Researcher: The target is an archaeal phenylalanyl tRNA synthetase beta chain core domain-containing protein.

Target sequence: MHLACVSSHSTANFTEIKSVIEALLANLGLSHWKIKPTKNPSFIDGRTAVIQVQKKNIGVLGEIHPEVLNNFELENPVCGFEINLEMLLPKTGKA

Starting minibinder: SKSFVEIALKEMKKFKKKGDGVKIEKKGNDLYYKINTDKGKILAILTKNKELPLEKQGKDSESIDEAIKILKEILKEILKELKKLNQ

The predicted pose of the binder on its target:
Amino acid sequence: MHLACVSSHSTANFTEIKSVIEALLANLGLSHWKIKPTKNPSFIDGRTAVIQVQKKNIGVLGEIHPEVLNNFELENPVCGFEINLEMLLPKTGKA
Amino acid sequence: SKSFVEIALKEMKKFKKKGDGVKIEKKGNDLYYKINTDKGKILAILTKNKELPLEKQGKDSESIDEAIKILKEILKEILKELKKLNQ
């Protein structure tokens, strides 16, 4: 189970989508996450991060690379994320 | 290995403003959240996960439905935060 989210508007940026992810993690009651720089061909270098929760990589976030936007004929900036929700779903977890 | 974000971008290209506010569409095992704001468009896609062993857990359909409800509530909160940032 995966969630992808993209936001398209003239001022879409890394800070916007990072704030969204932090709000998501907080609403799930999680308190130990890291947003670590990474490289991914779909995203702009320096505007890309991996999302870690309790030492697990759950996804990626960032600003979409202009070449990718052009390939999909999108004219506005886009920021977005992709996460594996199975790692975030409530279950009898480890204490 | 196709990025799941690129799947969302393909759907964003198809996303035309045909209504106002939030629309939730179910397409097979997937949920599509289409949001029109005064500044732009937001698209979220929640999939049942192509690797989730639902068929092997067939007796637990209610637990899956509960997870979907929780994820819908989480997504609503995410979209609420995005609207605040759009000011």

Modeller: All structures and binding effects here are computed estimates that only experiments could confirm.

Researcher: The first mutant changes the binder by Val5→Lys, Leu43→Met and Ile45→Ser. How does it fare?

Modeller: It is expected to hurt badly, and no reliable complex emerges. Val5, in the binder's first helix, originally rests against target Phe43, Phe81 and Glu82, where a long lysine may not fit. Leu43 and Ile45, in the binder's third strand, make backbone hydrogen bonds to target Val6 and Ala4. Their replacements might support that strand less well, but the three effects can't be separated.

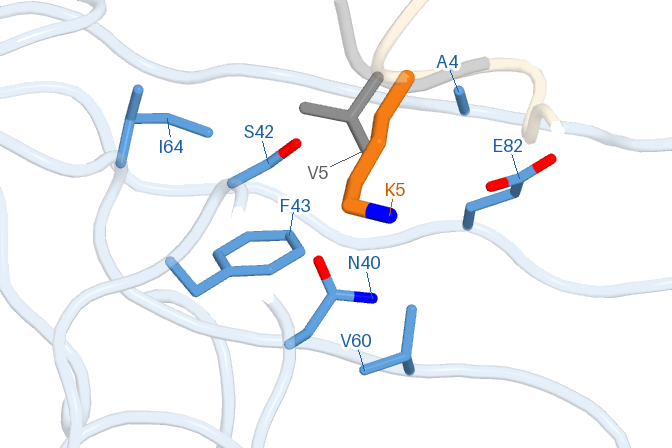
Binder Val5→Lys near target Phe43 and Glu82, with the old side chain gray, the new one orange and target residues blue. Here and below, any dashes link polar atoms that lie close in one sampled model; the text follows the consensus of the predictions, so the two can differ.

Researcher: What about Lys41→Ile with Lys48→Pro?

Modeller: This pair should hurt severely, leaving the binder's placement uncertain. Binder Lys41 pairs its backbone with target Ser8, while Lys48, in the loop after the strand, only grazes target Met1. Proline could distort the strand's exit, though the old contacts don't settle the cause.

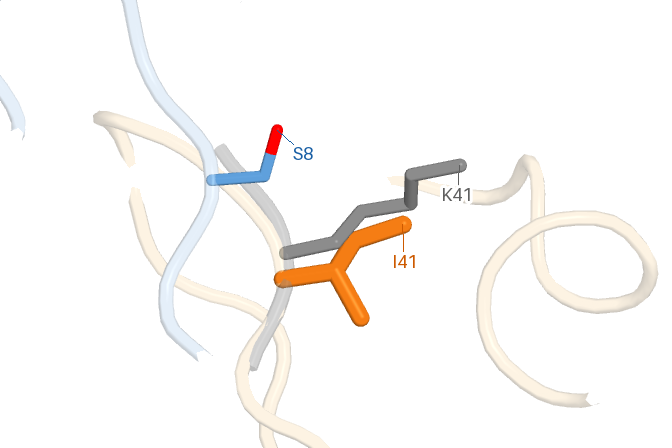
Binder Lys41→Ile beside target Ser8.

Researcher: And Ile42→Asp with Ala67→Val?

Modeller: I expect them to hurt a great deal, with no dependable binding arrangement. Binder Ile42 lies against target Ser7, and Ala67, in the second helix, just brushes target Leu89. Aspartate favors strands much less than isoleucine, and valine favors helices less than alanine, so either could unsettle the binder.

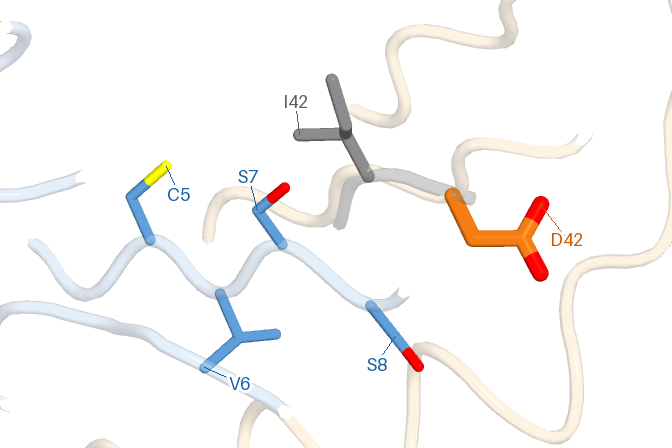
Binder Ile42→Asp by target Cys5, Val6, Ser7 and Ser8.

Researcher: What happens with Met12→Tyr and Leu85→Asn?

Modeller: The prediction is that they hurt heavily, and the complex becomes unclear. The binder's flexible Met12 fits against target Val6 and Leu74, where a rigid ring may be awkward. Asparagine also replaces the leucine that meets target Glu16, putting a poorer helix former near the binder's end.

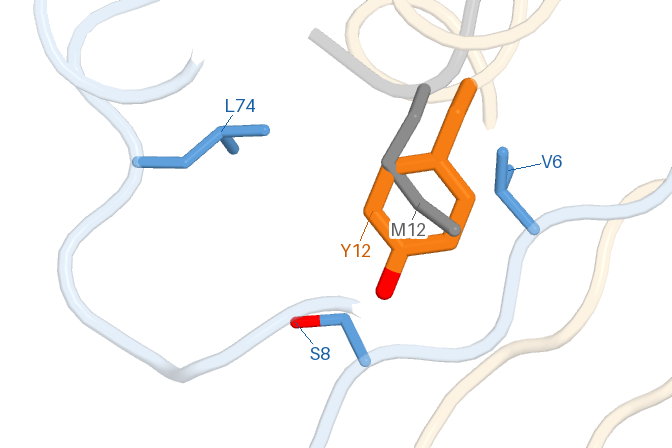
Binder Met12→Tyr near target Val6, Ser8 and Leu74.

Researcher: How about Leu9→Arg, Glu77→Met and Ile78→Glu?

Modeller: These are expected to hurt greatly, with no trustworthy fit. Binder Leu9 sits among target Val6, Ile64, Phe72 and Leu74, and binder Ile78 against target Val20, Leu24 and Phe81. Both patches are hydrophobic, so burying charges there is probably costly. Binder Glu77 meets target Asn27, but any effect of methionine is masked.

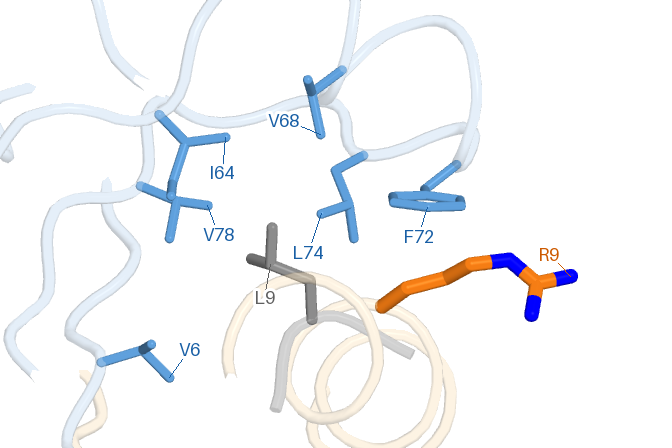
Binder Leu9→Arg among target Val6, Ile64, Phe72 and Leu74.

Researcher: What do Lys48→Asp and Ile70→Ser do?

Modeller: They are expected to help, and this mutant becomes the parent, the design that further mutations build on. Binder residue 48 only skims target Met1 before and after, and residue 70 has no steady target contact either way. Elsewhere, binder Lys39 reaches target His9, while binder Ile74, Ile78 and Glu81 lose target Leu24, Val20 and Ala23, respectively. That suggests the second helix resettles, though the contacts don't explain the benefit.

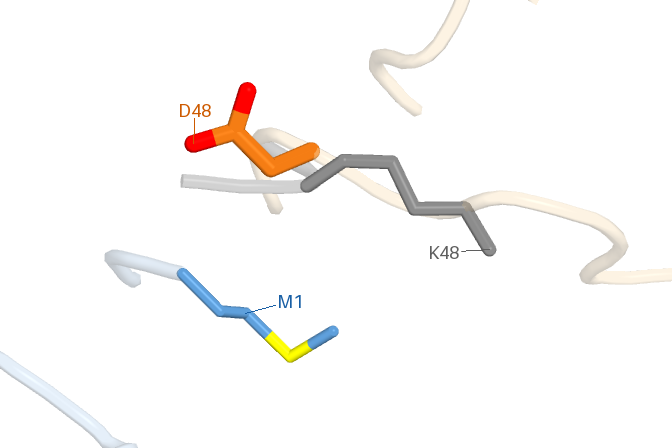
Binder Lys48→Asp beside target Met1.

Researcher: On that parent, what about Leu43→Ile, Ala44→Pro and Ile45→Met?

Modeller: They should hurt sharply, and the binder finds no convincing position. In the parent, residues 43 and 45 hydrogen-bond to the backbone of target Val6 and Ala4, with Ala44 between them touching target Cys5. Proline is my main suspect, since it lacks a backbone NH and disrupts regular strands.

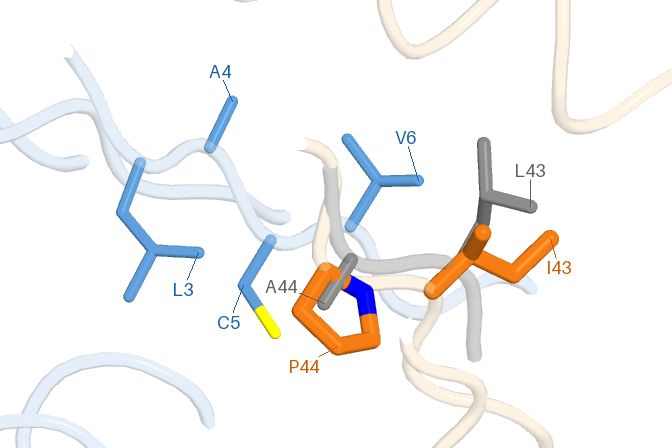
Binder Ala44→Pro and Leu43→Ile along target Leu3, Ala4, Cys5 and Val6.

Researcher: And Lys10→Arg with Lys41→Arg?

Modeller: Predicted binding is about unchanged, so the parent stays. Binder residue 10 still leans on target Phe72, residue 41 keeps its backbone bond to target Ser8, and binder Asp48 settles against target Met1. Both swaps preserve a long, positive side chain, which plausibly explains the tolerance.

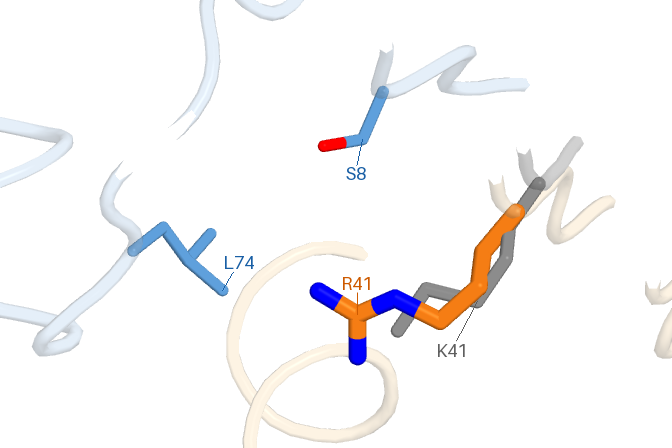
Binder Lys41→Arg near target Ser8 and Leu74.

Researcher: What comes of Val5→Pro, Leu9→Ala and Ala44→Glu?

Modeller: Expect them to hurt a lot, with no credible complex. The parent's Val5 makes a backbone hydrogen bond to target Glu82, which proline could disrupt. Alanine can't fill the space binder Leu9 occupies among target Val6, Ile64, Phe72, Leu74 and Val78, and glutamate puts a charge beside target Cys5. Any of these could be responsible.

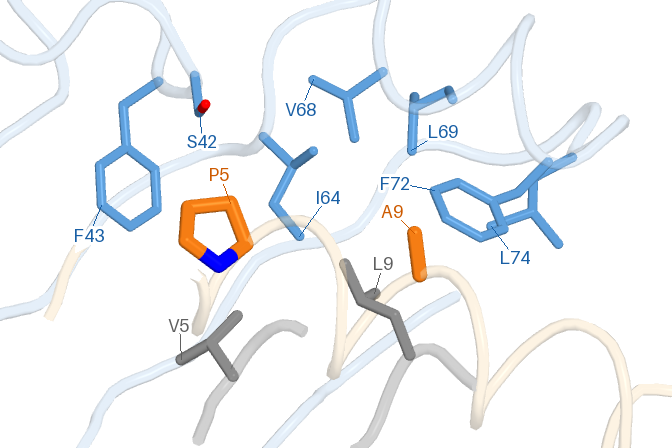
Binder Leu9→Ala and Val5→Pro near target Phe43, Ile64, Phe72 and Leu74.

Researcher: How do Ser3→Thr and Val5→Ser compare with the parent?

Modeller: They should make little difference, and aren't kept. Binder residue 3 stays at the fringe, near target Ser42 and Glu82. Ser5 loses valine's packing against target Glu82 but retains the backbone hydrogen bond. Binder Phe4 shifts from target His2 toward Val6, Ser42 and Phe43, while binder Leu9 loses target Val6. This end seems adaptable, and position 5 apparently needn't be hydrophobic.

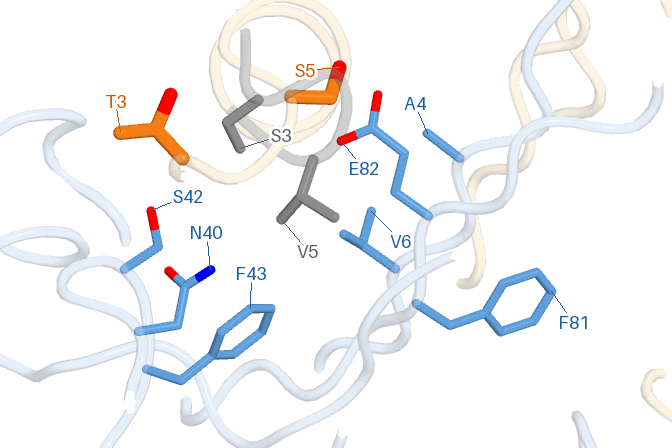
Binder Val5→Ser and Ser3→Thr near target Asn40, Ser42 and Glu82.

Researcher: What about Lys13→Arg with Leu46→Lys?

Modeller: That combination is expected to hurt. Binder Arg13 preserves the salt bridge to target Glu73 and adds contact with target Phe72. The parent's Leu46 covers target Met1 and Leu3, whereas lysine reaches only Met1. Losing that hydrophobic contact is the likelier cause, though it isn't isolated.

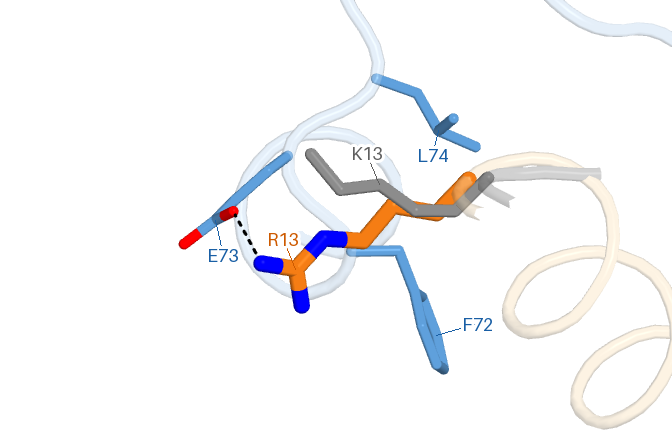
Binder Lys13→Arg by target Phe72, Glu73 and Leu74.

Researcher: And Ala8→Asp with Leu82→Phe?

Modeller: They are predicted to hurt considerably, leaving the complex unresolved. Binder Ala8 sits against target Val6, an unwelcoming neighbor for a charge. Binder Leu82, originally against target Glu16 and Val20, meets target Met1 and Leu89 in this parent, and phenylalanine may be too bulky there.

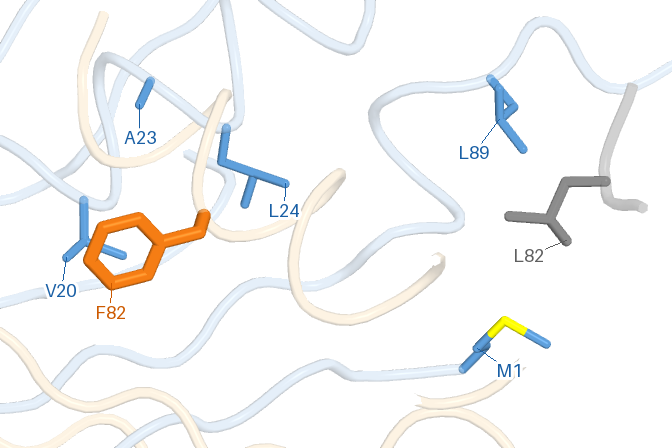
Binder Leu82→Phe near target Met1, Leu24 and Leu89, with the mutant laid onto the parent's pose.

Researcher: What is the outlook for Lys10→Glu, Leu43→Ile and Gly58→Tyr?

Modeller: Together they are expected to help, making this the new parent. Binder Ile43 keeps the backbone bond to target Val6 and adds side-chain packing against it, and its branched shape suits a strand. Glu10 touches target Phe72 as lysine does, and loop residue 58 has no lasting target contact in either form.

Elsewhere, binder Lys13, Lys50 and Ile64 gain target Phe72, Met1 and His9, respectively, while binder Leu9, Lys39 and Ala44 lose target Ile64, His9 and Cys5. No single mutation can take the credit, but Ile43 is evidently tolerable, which points to Pro44 or Met45 as the earlier trouble.

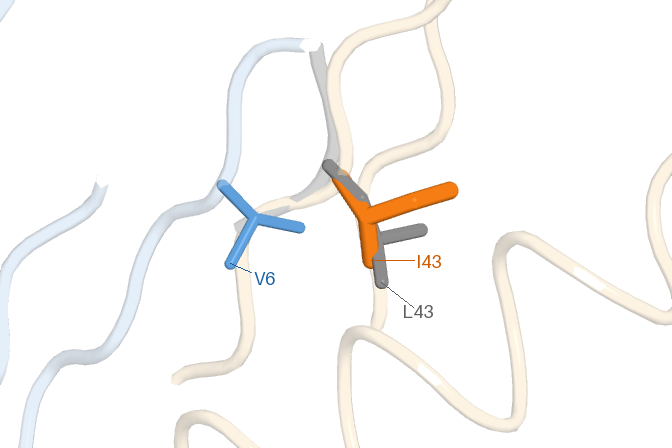
Binder Leu43→Ile against target Val6.

Researcher: From there, what do Lys41→Glu and Ile64→Tyr do?

Modeller: They are likely to hurt. Binder Glu41 keeps the backbone bond to target Ser8, but Tyr64 loses isoleucine's contact with target His9. Further along the second helix, binder Ile68 leaves target Glu16, and binder Leu71 leaves target Cys5 and Val20, although binder Ala44 regains Cys5. The ring may disturb the helix's seating, and the charge reversal could also matter.

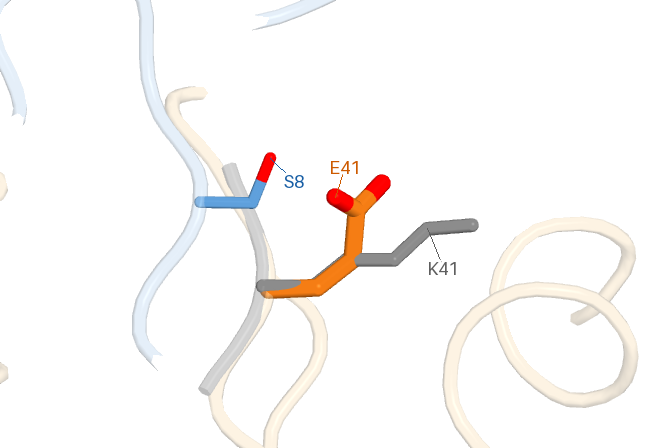
Binder Lys41→Glu beside target Ser8.

Researcher: And Ile64→Tyr paired with Leu79→Ile?

Modeller: This too is expected to hurt. Binder Ile79 keeps leucine's contacts with target Leu24 and Leu28 and adds Asn27. Tyr64 again misses target His9, while binder Lys50 and Leu75 lose target Met1 and Phe81, respectively. The shared tyrosine is a reasonable suspect, though it never appears alone.

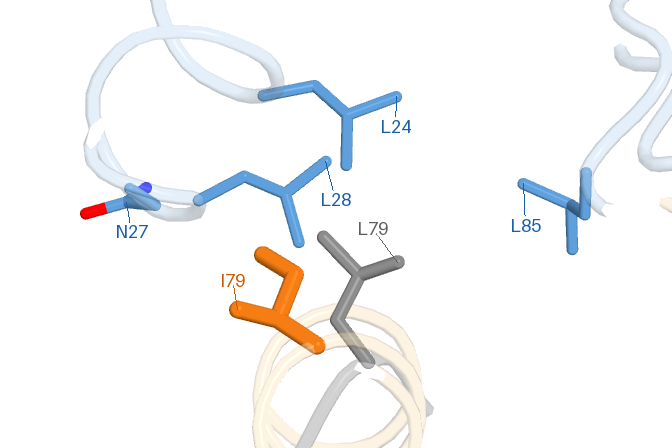
Binder Leu79→Ile near target Leu24, Asn27 and Leu28.

Researcher: How does Lys50→Gly with Leu79→Lys fare?

Modeller: The pair should hurt. Glycine gives up the binder loop's contact between residue 50 and target Met1. Binder Lys79 touches target Asn27 and Leu28 but loses Leu24, perhaps because its charge avoids that hydrophobic surface. Binder Leu75 picks up target Leu24, among other gains, but binder Ile64, Ile68 and Leu71 each lose a contact.

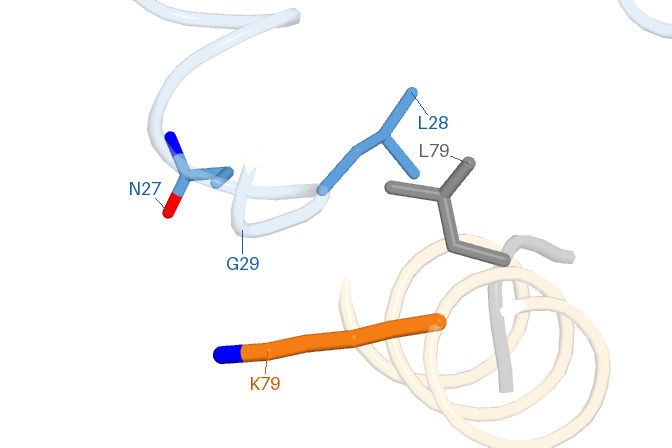
Binder Leu79→Lys by target Asn27, Leu28 and Gly29, with the parent laid onto the new pose.

Researcher: What about Met12→Ile and Lys39→Tyr?

Modeller: They are expected to hurt substantially. Binder Ile12 still meets target Val6 and Leu74 but lacks methionine's reach to Ser8. Binder residue 39 remains only lightly in touch with target Ser8 and His9. Binder Lys13, Lys50 and Ile64 also lose some packing. With the earlier tyrosine at 12, this suggests a preference for a flexible, unbranched chain, although the contacts only partly explain so large a penalty.

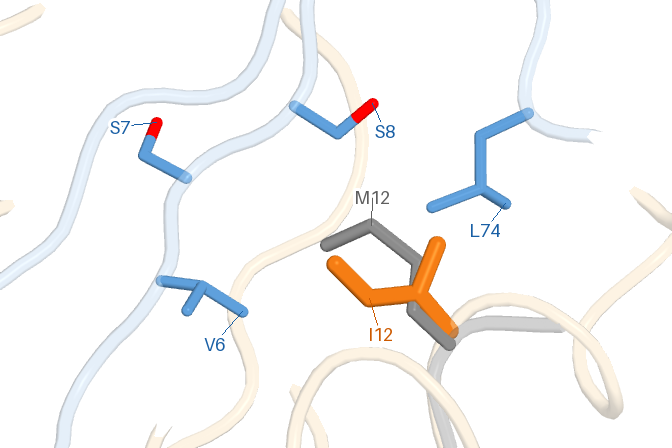
Binder Met12→Ile near target Val6, Ser8 and Leu74.

Researcher: And Leu9→Phe with Lys13→Gly?

Modeller: I expect these to hurt strongly. Binder Phe9 keeps target Phe72 and Leu74 and gains Ile64, Val68, Leu69 and Val78, but loses Val6. Glycine removes the binder's salt bridge to target Glu73 and may weaken the first helix. Binder Leu71 and Leu75 also lose target Val20 and Phe81, respectively. Touching more residues at one position doesn't ensure a better design.

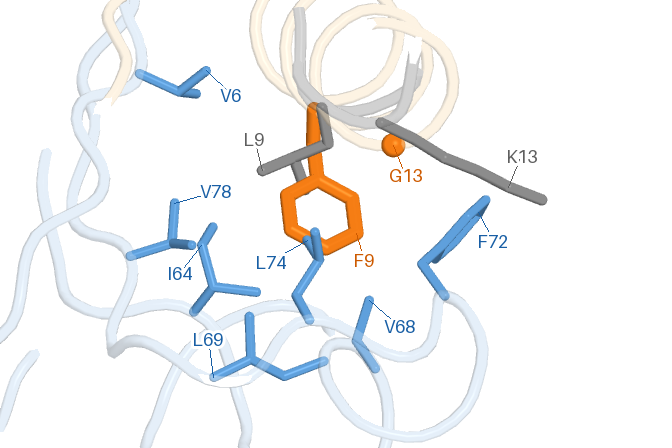
Binder Leu9→Phe and Lys13→Gly near target Val6, Ile64, Phe72 and Leu74.

Researcher: Which design comes out best overall?

Modeller: The current parent, carrying Lys10→Glu, Leu43→Ile, Lys48→Asp, Gly58→Tyr and Ile70→Ser. It is predicted to bind far better than the starting design, with a confidently modelled interface.

Its sequence is: SKSFVEIALEEMKKFKKKGDGVKIEKKGNDLYYKINTDKGKIIAILTDNKELPLEKQYKDSESIDEAIKSLKEILKEILKELKKLNQ

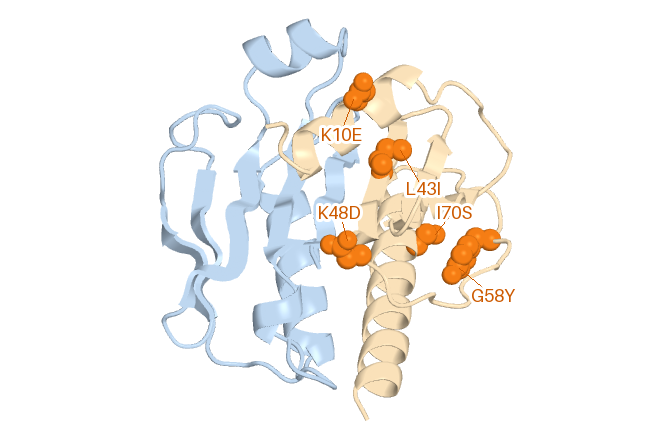
The whole final complex, with the target pale blue, the binder pale orange and side chains that differ from the start as orange spheres.

Researcher: So what does this target want from a binder?

Modeller: The predictions favor an intact strand flanked by two helices. Binder residues 41, 43, 45 and 47 pair their backbones with target Ser8, Val6, Ala4 and His2. Isoleucine suits positions 42, 43 and 45, and leucine suits 46, beside target Met1.

In the binder's first helix, they favor small Ala8, medium-sized hydrophobic Leu9 and flexible Met12 around target Val6, Phe72 and Leu74, plus a positive residue at 13 for target Glu73. Phe4 meets target His2 and Glu82, while positions 3, 5 and 10 allow some variation.

In the second helix, they favor aliphatic side chains: binder Ile64 at target His9, Ile68 at Glu16, Leu71 at Cys5 and Val20, Leu75 at Leu3 and Phe81, Leu79 at Leu24 and Leu28, and Leu82 at Met1 and Leu89.

They disfavor proline in or just after the strand, charges on the hydrophobic patches, glycine at binder position 13, and aromatic rings at 9, 12, 64 and 82. Because these mutations always come in combination, each single-position preference remains an inference.